Designing a minibinder against a YfiR family protein

The target is a YfiR family protein from Sphingomonadales.

Target sequence: MFKLSTLSKLSGLVAVCGLAWATTITLTSAKSSDVDQLRAAIVFNVLRFIEFAPEQRGTIDFCVAPDADGYEAFRSFSGRRAGSRIVLVRTARDGSYSGCDVVYLDSSGRDQIQRASARGRLVIGGGRRFIDNGGTVGLVQSGGQVRFQLNLVAASNSQLTISSRLIRLASKVAR

Starting binder sequence: MTKEERIKVTIKLFEGSIKWYEDALERLQNSPDKDAENKRDVKETKETLAVMKEAFENYLASQ

The two are predicted to dock like this:
Amino acid sequence: MFKLSTLSKLSGLVAVCGLAWATTITLTSAKSSDVDQLRAAIVFNVLRFIEFAPEQRGTIDFCVAPDADGYEAFRSFSGRRAGSRIVLVRTARDGSYSGCDVVYLDSSGRDQIQRASARGRLVIGGGRRFIDNGGTVGLVQSGGQVRFQLNLVAASNSQLTISSRLIRLASKVAR
Amino acid sequence: MTKEERIKVTIKLFEGSIKWYEDALERLQNSPDKDAENKRDVKETKETLAVMKEAFENYLASQ
């Protein structure tokens, strides 16, 4: 609660302009969803339990689809270790996902999921139908929690090895 | 939904999710198997909880 007495000593025009500018910055910052931070933390945990096809790579190229929300939350994890590899986060340039090991989609239809899954990619997204539509890892909000679901057929098709501990942590496993 | 109601729902989502992973960590720590894989999974789960708690603290500070 601010006292108006301090504002009354200032030029009204300057104070009005300053308040408008500060309000604009606040609204821009408010676009970021803190539920996205929780989702990103869960996704980052999932990556620690998944092994990609045998390679000598020290990095995981984590691509956020260009139309997906939450890039800033995932970007905050860029450069962090997930198991033996460093996660590098970027926005995918287009729907080819060239150079991506992981693709994060929002609630996407079957066709977009199938395209992202090509070439052995790990495909993560949101919505209760995501793994039924062929996604590897689905994020769901249920019972006051954000949980994840796994599709082991999709993982096998992408030549991914899923730790048995991750399977026990999943709220649903499609086999 | 008011700003206060959104904040309460978001806090509950953080707390519920963190609790779920804390329970998972406890199960790993109480496992009769203490091999290298178990030790790695305990370490990685602790690190994930730390990241989740950091995100929660940052959220609270932004309110």

Structures and binding changes here are computed, not measured, and reflect how a prediction model rates each variant's interface.

The first variant changes S to Y at position 17 and W to K at position 20, both in the binder's first helix, and ranks lower than the starting design. Neither binder is placed reliably on the target, so contacts cannot explain the difference. The starting design remains the parent sequence, on which the next variant is built.

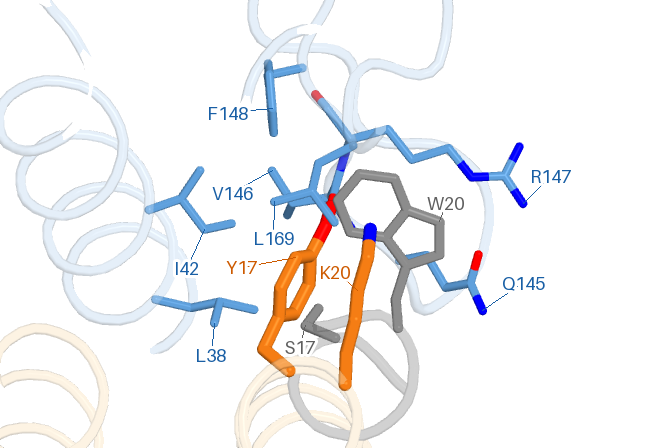
S to Y at position 17 and W to K at position 20 near target L38, V146 and F148, with old side chains gray, new ones orange and target residues blue. These views use one predicted model apiece and draw its polar contacts as dashes; the text goes by what most predictions agree on, which may be fewer bonds.

With G to R at position 16 and E to K at position 54, the predicted effect is positive. The binder now takes a defined position, with R16 on its first helix hydrogen bonding to the backbone of target G143 and lying against G144 and Q145. K54, on the second helix, makes no lasting contact. Arginine reaching this target loop is the likelier cause, though the substitutions are not tested apart. Both enter the parent sequence.

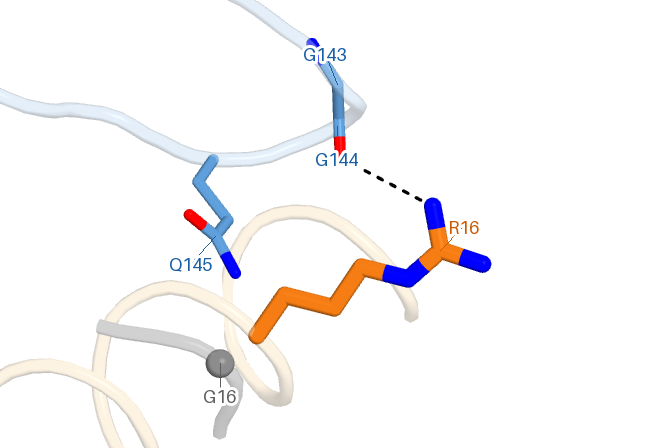
G to R at position 16, with target G143, G144 and Q145.

Changing F to Y at position 14 and R to Q at position 27, both in the first helix, leaves the ranking about the same. Tyrosine keeps the ring's contacts with target D34, V35 and L38 and adds a hydrogen bond to the D34 backbone, while glutamine gives up a faint contact with target L169. There appears to be room for the hydroxyl, but neither substitution is kept.

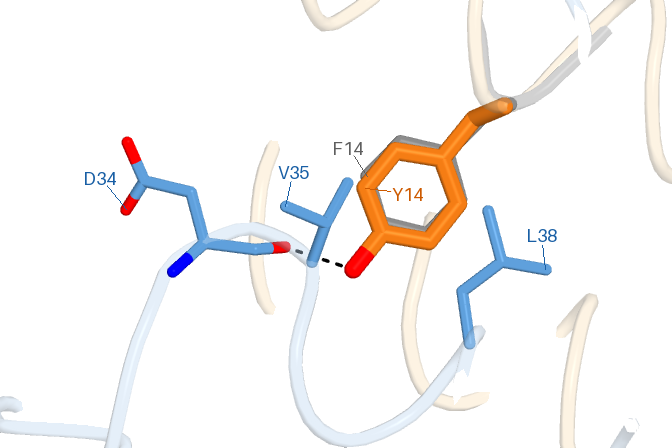
F to Y at position 14, with target D34, V35 and L38.

A variant with N to H at position 58 and Y to P at position 59 scores far below the parent sequence. Near the end of the second helix, binder Y59 originally rests on target D34 and N58 grazes it; afterward the binder has no reliable placement. Proline lacks the amide hydrogen that a helix needs and may distort this end, although histidine could contribute. Both are dropped.

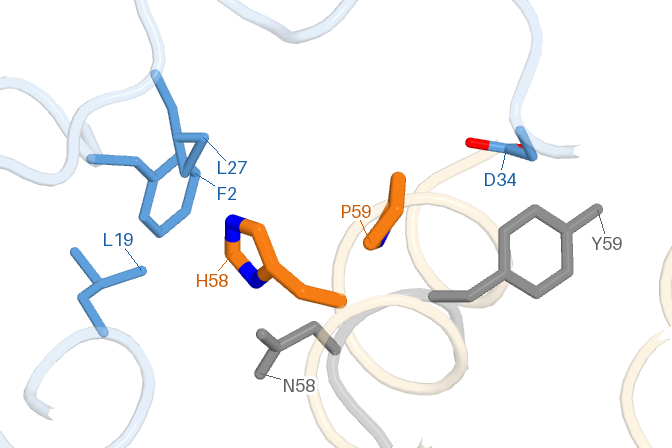
N to H at position 58 and Y to P at position 59, with target F2, L19, L27 and D34.

The predicted effect of R to A at position 16 with A to E at position 55 is strongly negative. Alanine cannot reproduce the arginine's hydrogen bond to target G143, and glutamate puts a negative charge where binder A55 lightly meets target D34 and Q37. Either the lost bond or repulsion from D34 could explain why the model no longer settles on a complex. The parent sequence stands.

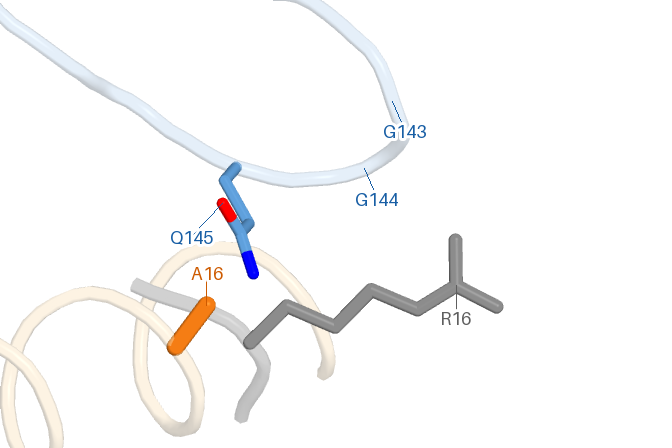
R to A at position 16, with target G143, G144 and Q145.

Substituting Y to I at position 21 and T to N at position 48 gives a variant that ranks lower. In the parent sequence, Y21 lies against target I42 and F148, while T48 contacts target A41 and N45 and hydrogen bonds to R48. The variant's placement is uncertain. Losing the aromatic ring or the threonine methyl group may thin the nonpolar contact, and neither change is retained.

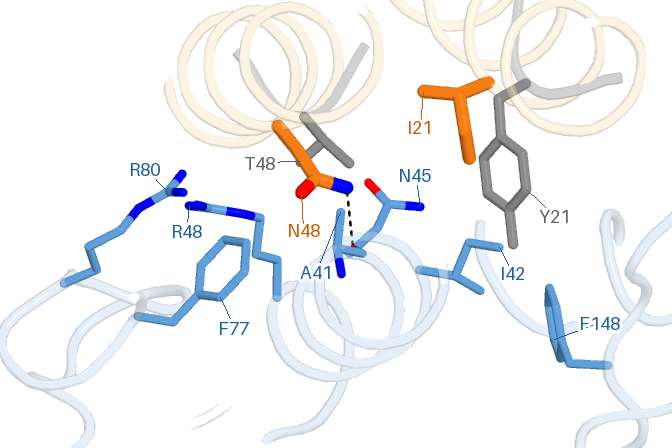
Y to I at position 21 and T to N at position 48, with target A41, I42, N45, R48 and F148.

On its own, A to G at position 55 ranks far lower. Binder A55 only brushes target D34 and Q37, yet with glycine the binder loses its defined position. Such light contact hardly accounts for the drop, so glycine's flexibility may be destabilizing the second helix. Alanine stays.

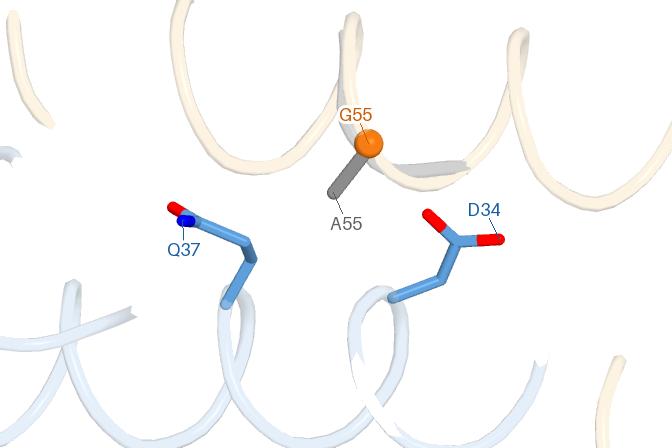
A to G at position 55, laid onto the parent sequence's pose, with target D34 and Q37.

Pairing A to L at position 55 with N to R at position 58 scores about level with the parent sequence. Where the old residues make only glancing contacts, leucine sits against target Q37 and arginine hydrogen bonds to it. Elsewhere, binder E44 loses a backbone hydrogen bond with target R48, and binder V51 leaves target F77. The gains and losses may cancel, and the pair is not carried forward.

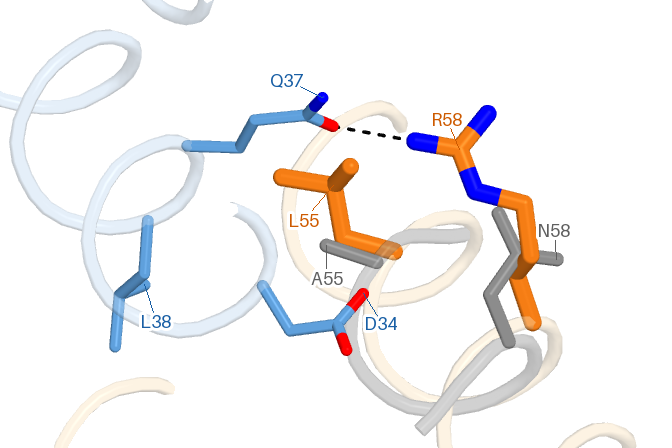
A to L at position 55 and N to R at position 58, with target D34, Q37 and L38.

For M to L at position 52, the predicted effect is negative. Methionine extends from the second helix to target L38, whereas the leucine variant cannot be placed with confidence. Both are hydrophobic, which suggests that shape matters: a flexible, unbranched chain may fit where a shorter, branched one does not. Methionine is retained.

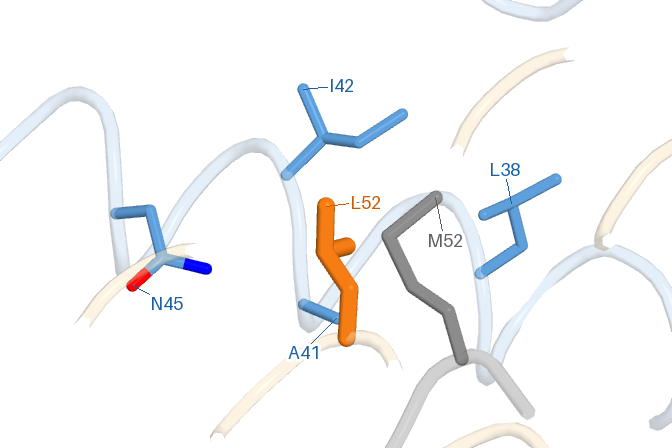
M to L at position 52, with target L38, A41, I42 and N45.

The substitution R to N at position 27 makes little difference to the ranking. The arginine's marginal contact with target L169 disappears, as does that between binder V51 and target F77. Together with the earlier glutamine variant, this suggests that position 27 contributes little. The parent sequence is unchanged.

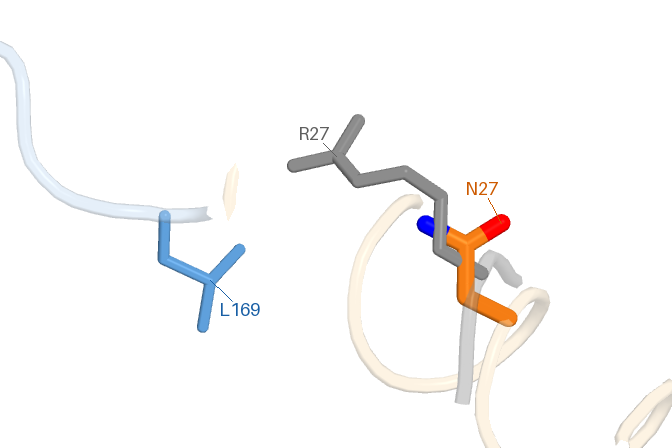
R to N at position 27, with target L169.

Changing W to I at position 20 scores far above the parent sequence. Tryptophan contacts target Q145, F148 and L169, while isoleucine lies along the target strand at Q145 and R147. Binder M52 also gains contact with target I42. Removing the bulky indole may let the helices seat better, outweighing the approach of binder R27 to the like-charged target R168 and the loss of contacts from binder R16, E44 and V51 to target Q145, R48 and F77, respectively. I20 joins the parent sequence.

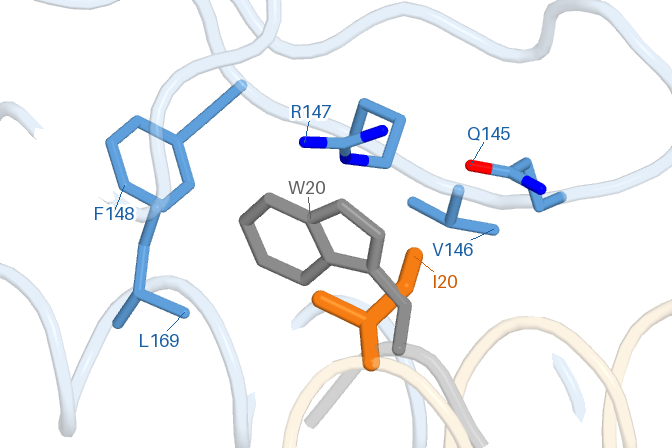
W to I at position 20, with target Q145, R147, F148 and L169.

The variant carrying E to R at position 44 and Y to F at position 59 ranks far lower. Binder residue 44 still lies against target R48, but now sets a positive charge beside another. F59 keeps the tyrosine's contact with target D34, and binder L13 and V51 gain contacts with target L38 and F77, respectively. Repulsion is the likelier explanation, though the missing hydroxyl cannot be excluded. Both substitutions are discarded.

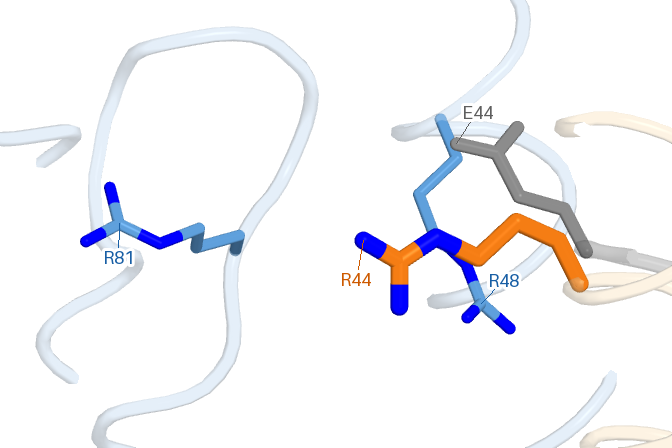
E to R at position 44, with target R48 and R81.

Together, F to V at position 14 and D to N at position 41 have a large negative predicted effect. In the parent sequence, F14 covers target D34, V35 and L38, and D41 on the second helix forms a salt bridge with target R165 and touches F49. The variant has no dependable placement. Valine offers less surface and asparagine has no charge, so either loss could be responsible. Neither is adopted.

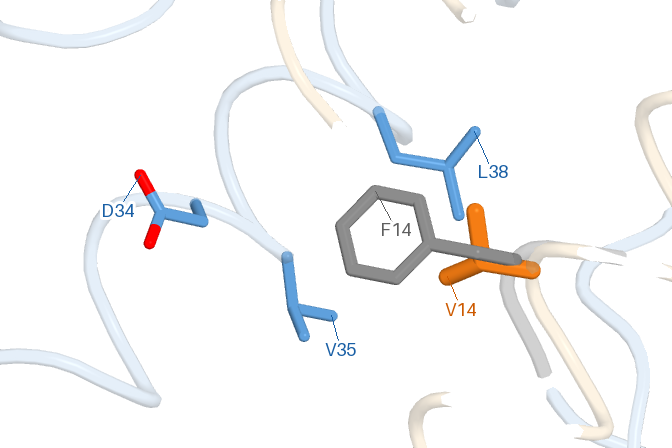
F to V at position 14, laid onto the parent sequence's pose, with target D34, V35 and L38.

With T to I at position 48 and K to E at position 54, the design ranks higher. Threonine contacts and hydrogen bonds to target N45; isoleucine keeps the contact, has a backbone hydrogen bond with N45 and also reaches target F49. E54, the starting residue restored, forms a salt bridge with target R80 where lysine had no steady partner. The binder shifts as well: its R6 and T10 meet target D34, its F14 leaves target D34 and V35, and its Y21 leaves target I42. Added hydrophobic contact and charge pairing may both help, and both substitutions pass into the parent sequence.

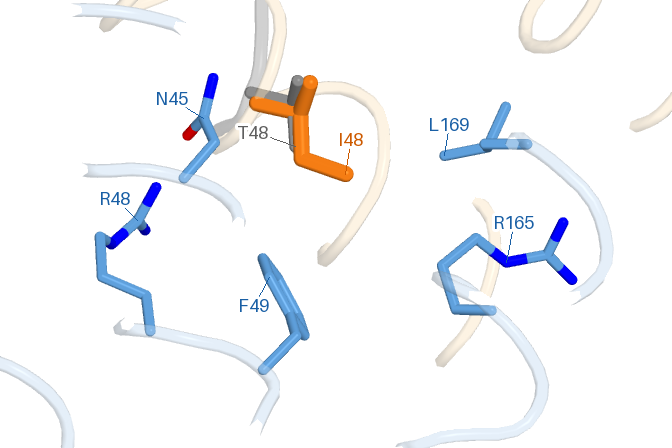
T to I at position 48, with the old binder laid onto the new pose beside target N45, R48 and F49.

Combining R to Y at position 6 with F to S at position 14 scores far below the parent sequence. Tyrosine cannot replace the salt bridge from binder R6, early in the first helix, to target D34. Serine removes the ring that now lies against target Q37 and L38. Either loss may explain why the binder's position becomes uncertain, and both original residues stay.

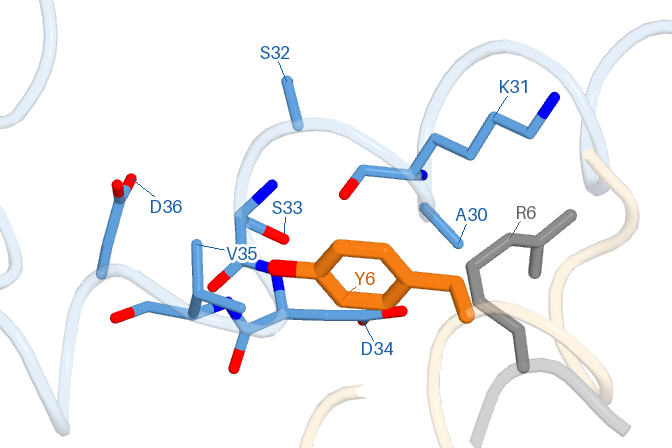
R to Y at position 6, laid onto the parent sequence's pose, with target residues A30 through D36.

The predicted effect of I to F at position 20 is roughly neutral. Phenylalanine keeps the contact with target R147 and trades Q145 for L169, while binder R16 gains a backbone hydrogen bond with target Q145. An aromatic ring thus seems acceptable here, suggesting that tryptophan's drawback is its size or shape. The parent sequence keeps isoleucine.

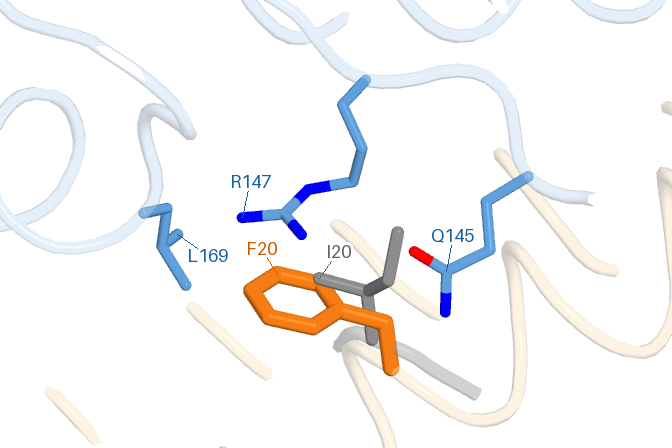
I to F at position 20, with the old binder laid onto the new pose beside target Q145, R147 and L169.

A variant with L to S at position 13 and F to L at position 14 ranks far lower. Binder L13 nestles between target V35 and L38 on a helix and Q141, G144, Q145 and V146 in the nearby strands and loop, while binder F14 meets target Q37 and L38. The model finds no reliable arrangement for the variant. A small polar serine probably leaves the leucine's site unfilled, though losing the neighboring ring may also matter. Neither substitution is kept.

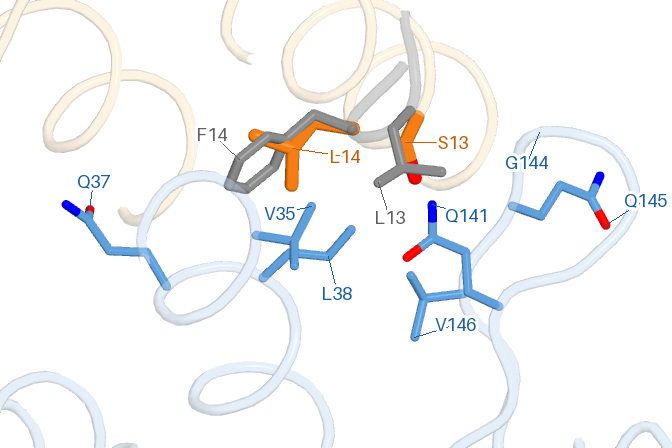
L to S at position 13 and F to L at position 14, laid onto the parent sequence's pose, with target V35, Q37, L38, Q141 and V146.

The best design carries G to R at position 16, W to I at position 20 and T to I at position 48. It ranks far higher than the starting design, and its interface is predicted with confidence.

Final binder sequence: MTKEERIKVTIKLFERSIKIYEDALERLQNSPDKDAENKRDVKETKEILAVMKEAFENYLASQ

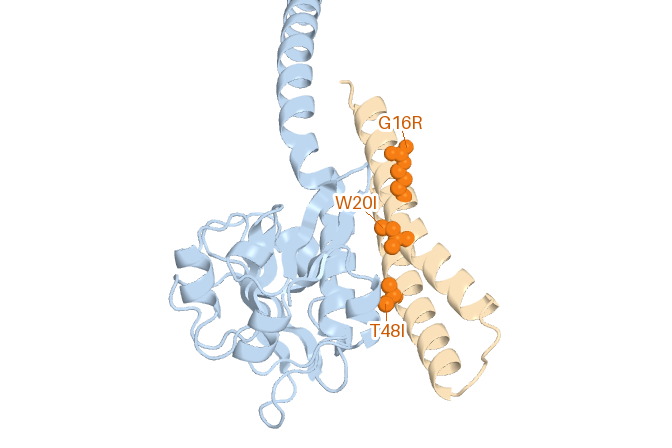
The whole final complex, with the target pale blue, the binder pale orange and side chains that differ from the start as orange spheres.

Against this target, the predictions favor a hydrophobic face across two helices, bordered by complementary charges. On the binder's first helix, that means leucine at 13 between the target's helix and strands, an aromatic ring at 14 against target L38, and arginine at 16 beside the target's G144 loop. Position 20 favors isoleucine or phenylalanine against target R147. On the second helix, the preferred residues are isoleucine at 48 against target N45 and F49, and methionine at 52 against target A41 and I42. Binder R6, D41, E47 and E54 form salt bridges with target D34, R165, R48 and R80, respectively. The preferences at 20 and 52 rest on single substitutions; the others are inferred from paired substitutions or, for E47, from the modelled structure alone.

The predictions disfavor tryptophan at 20, leucine at 52 and glycine at 55. With less certainty, they also argue against shrinking the side chains at 13, 14, 16 or 21, removing the charge at 6 or 41, placing a positive charge at 44 beside target R48, and putting proline into the helix at 59.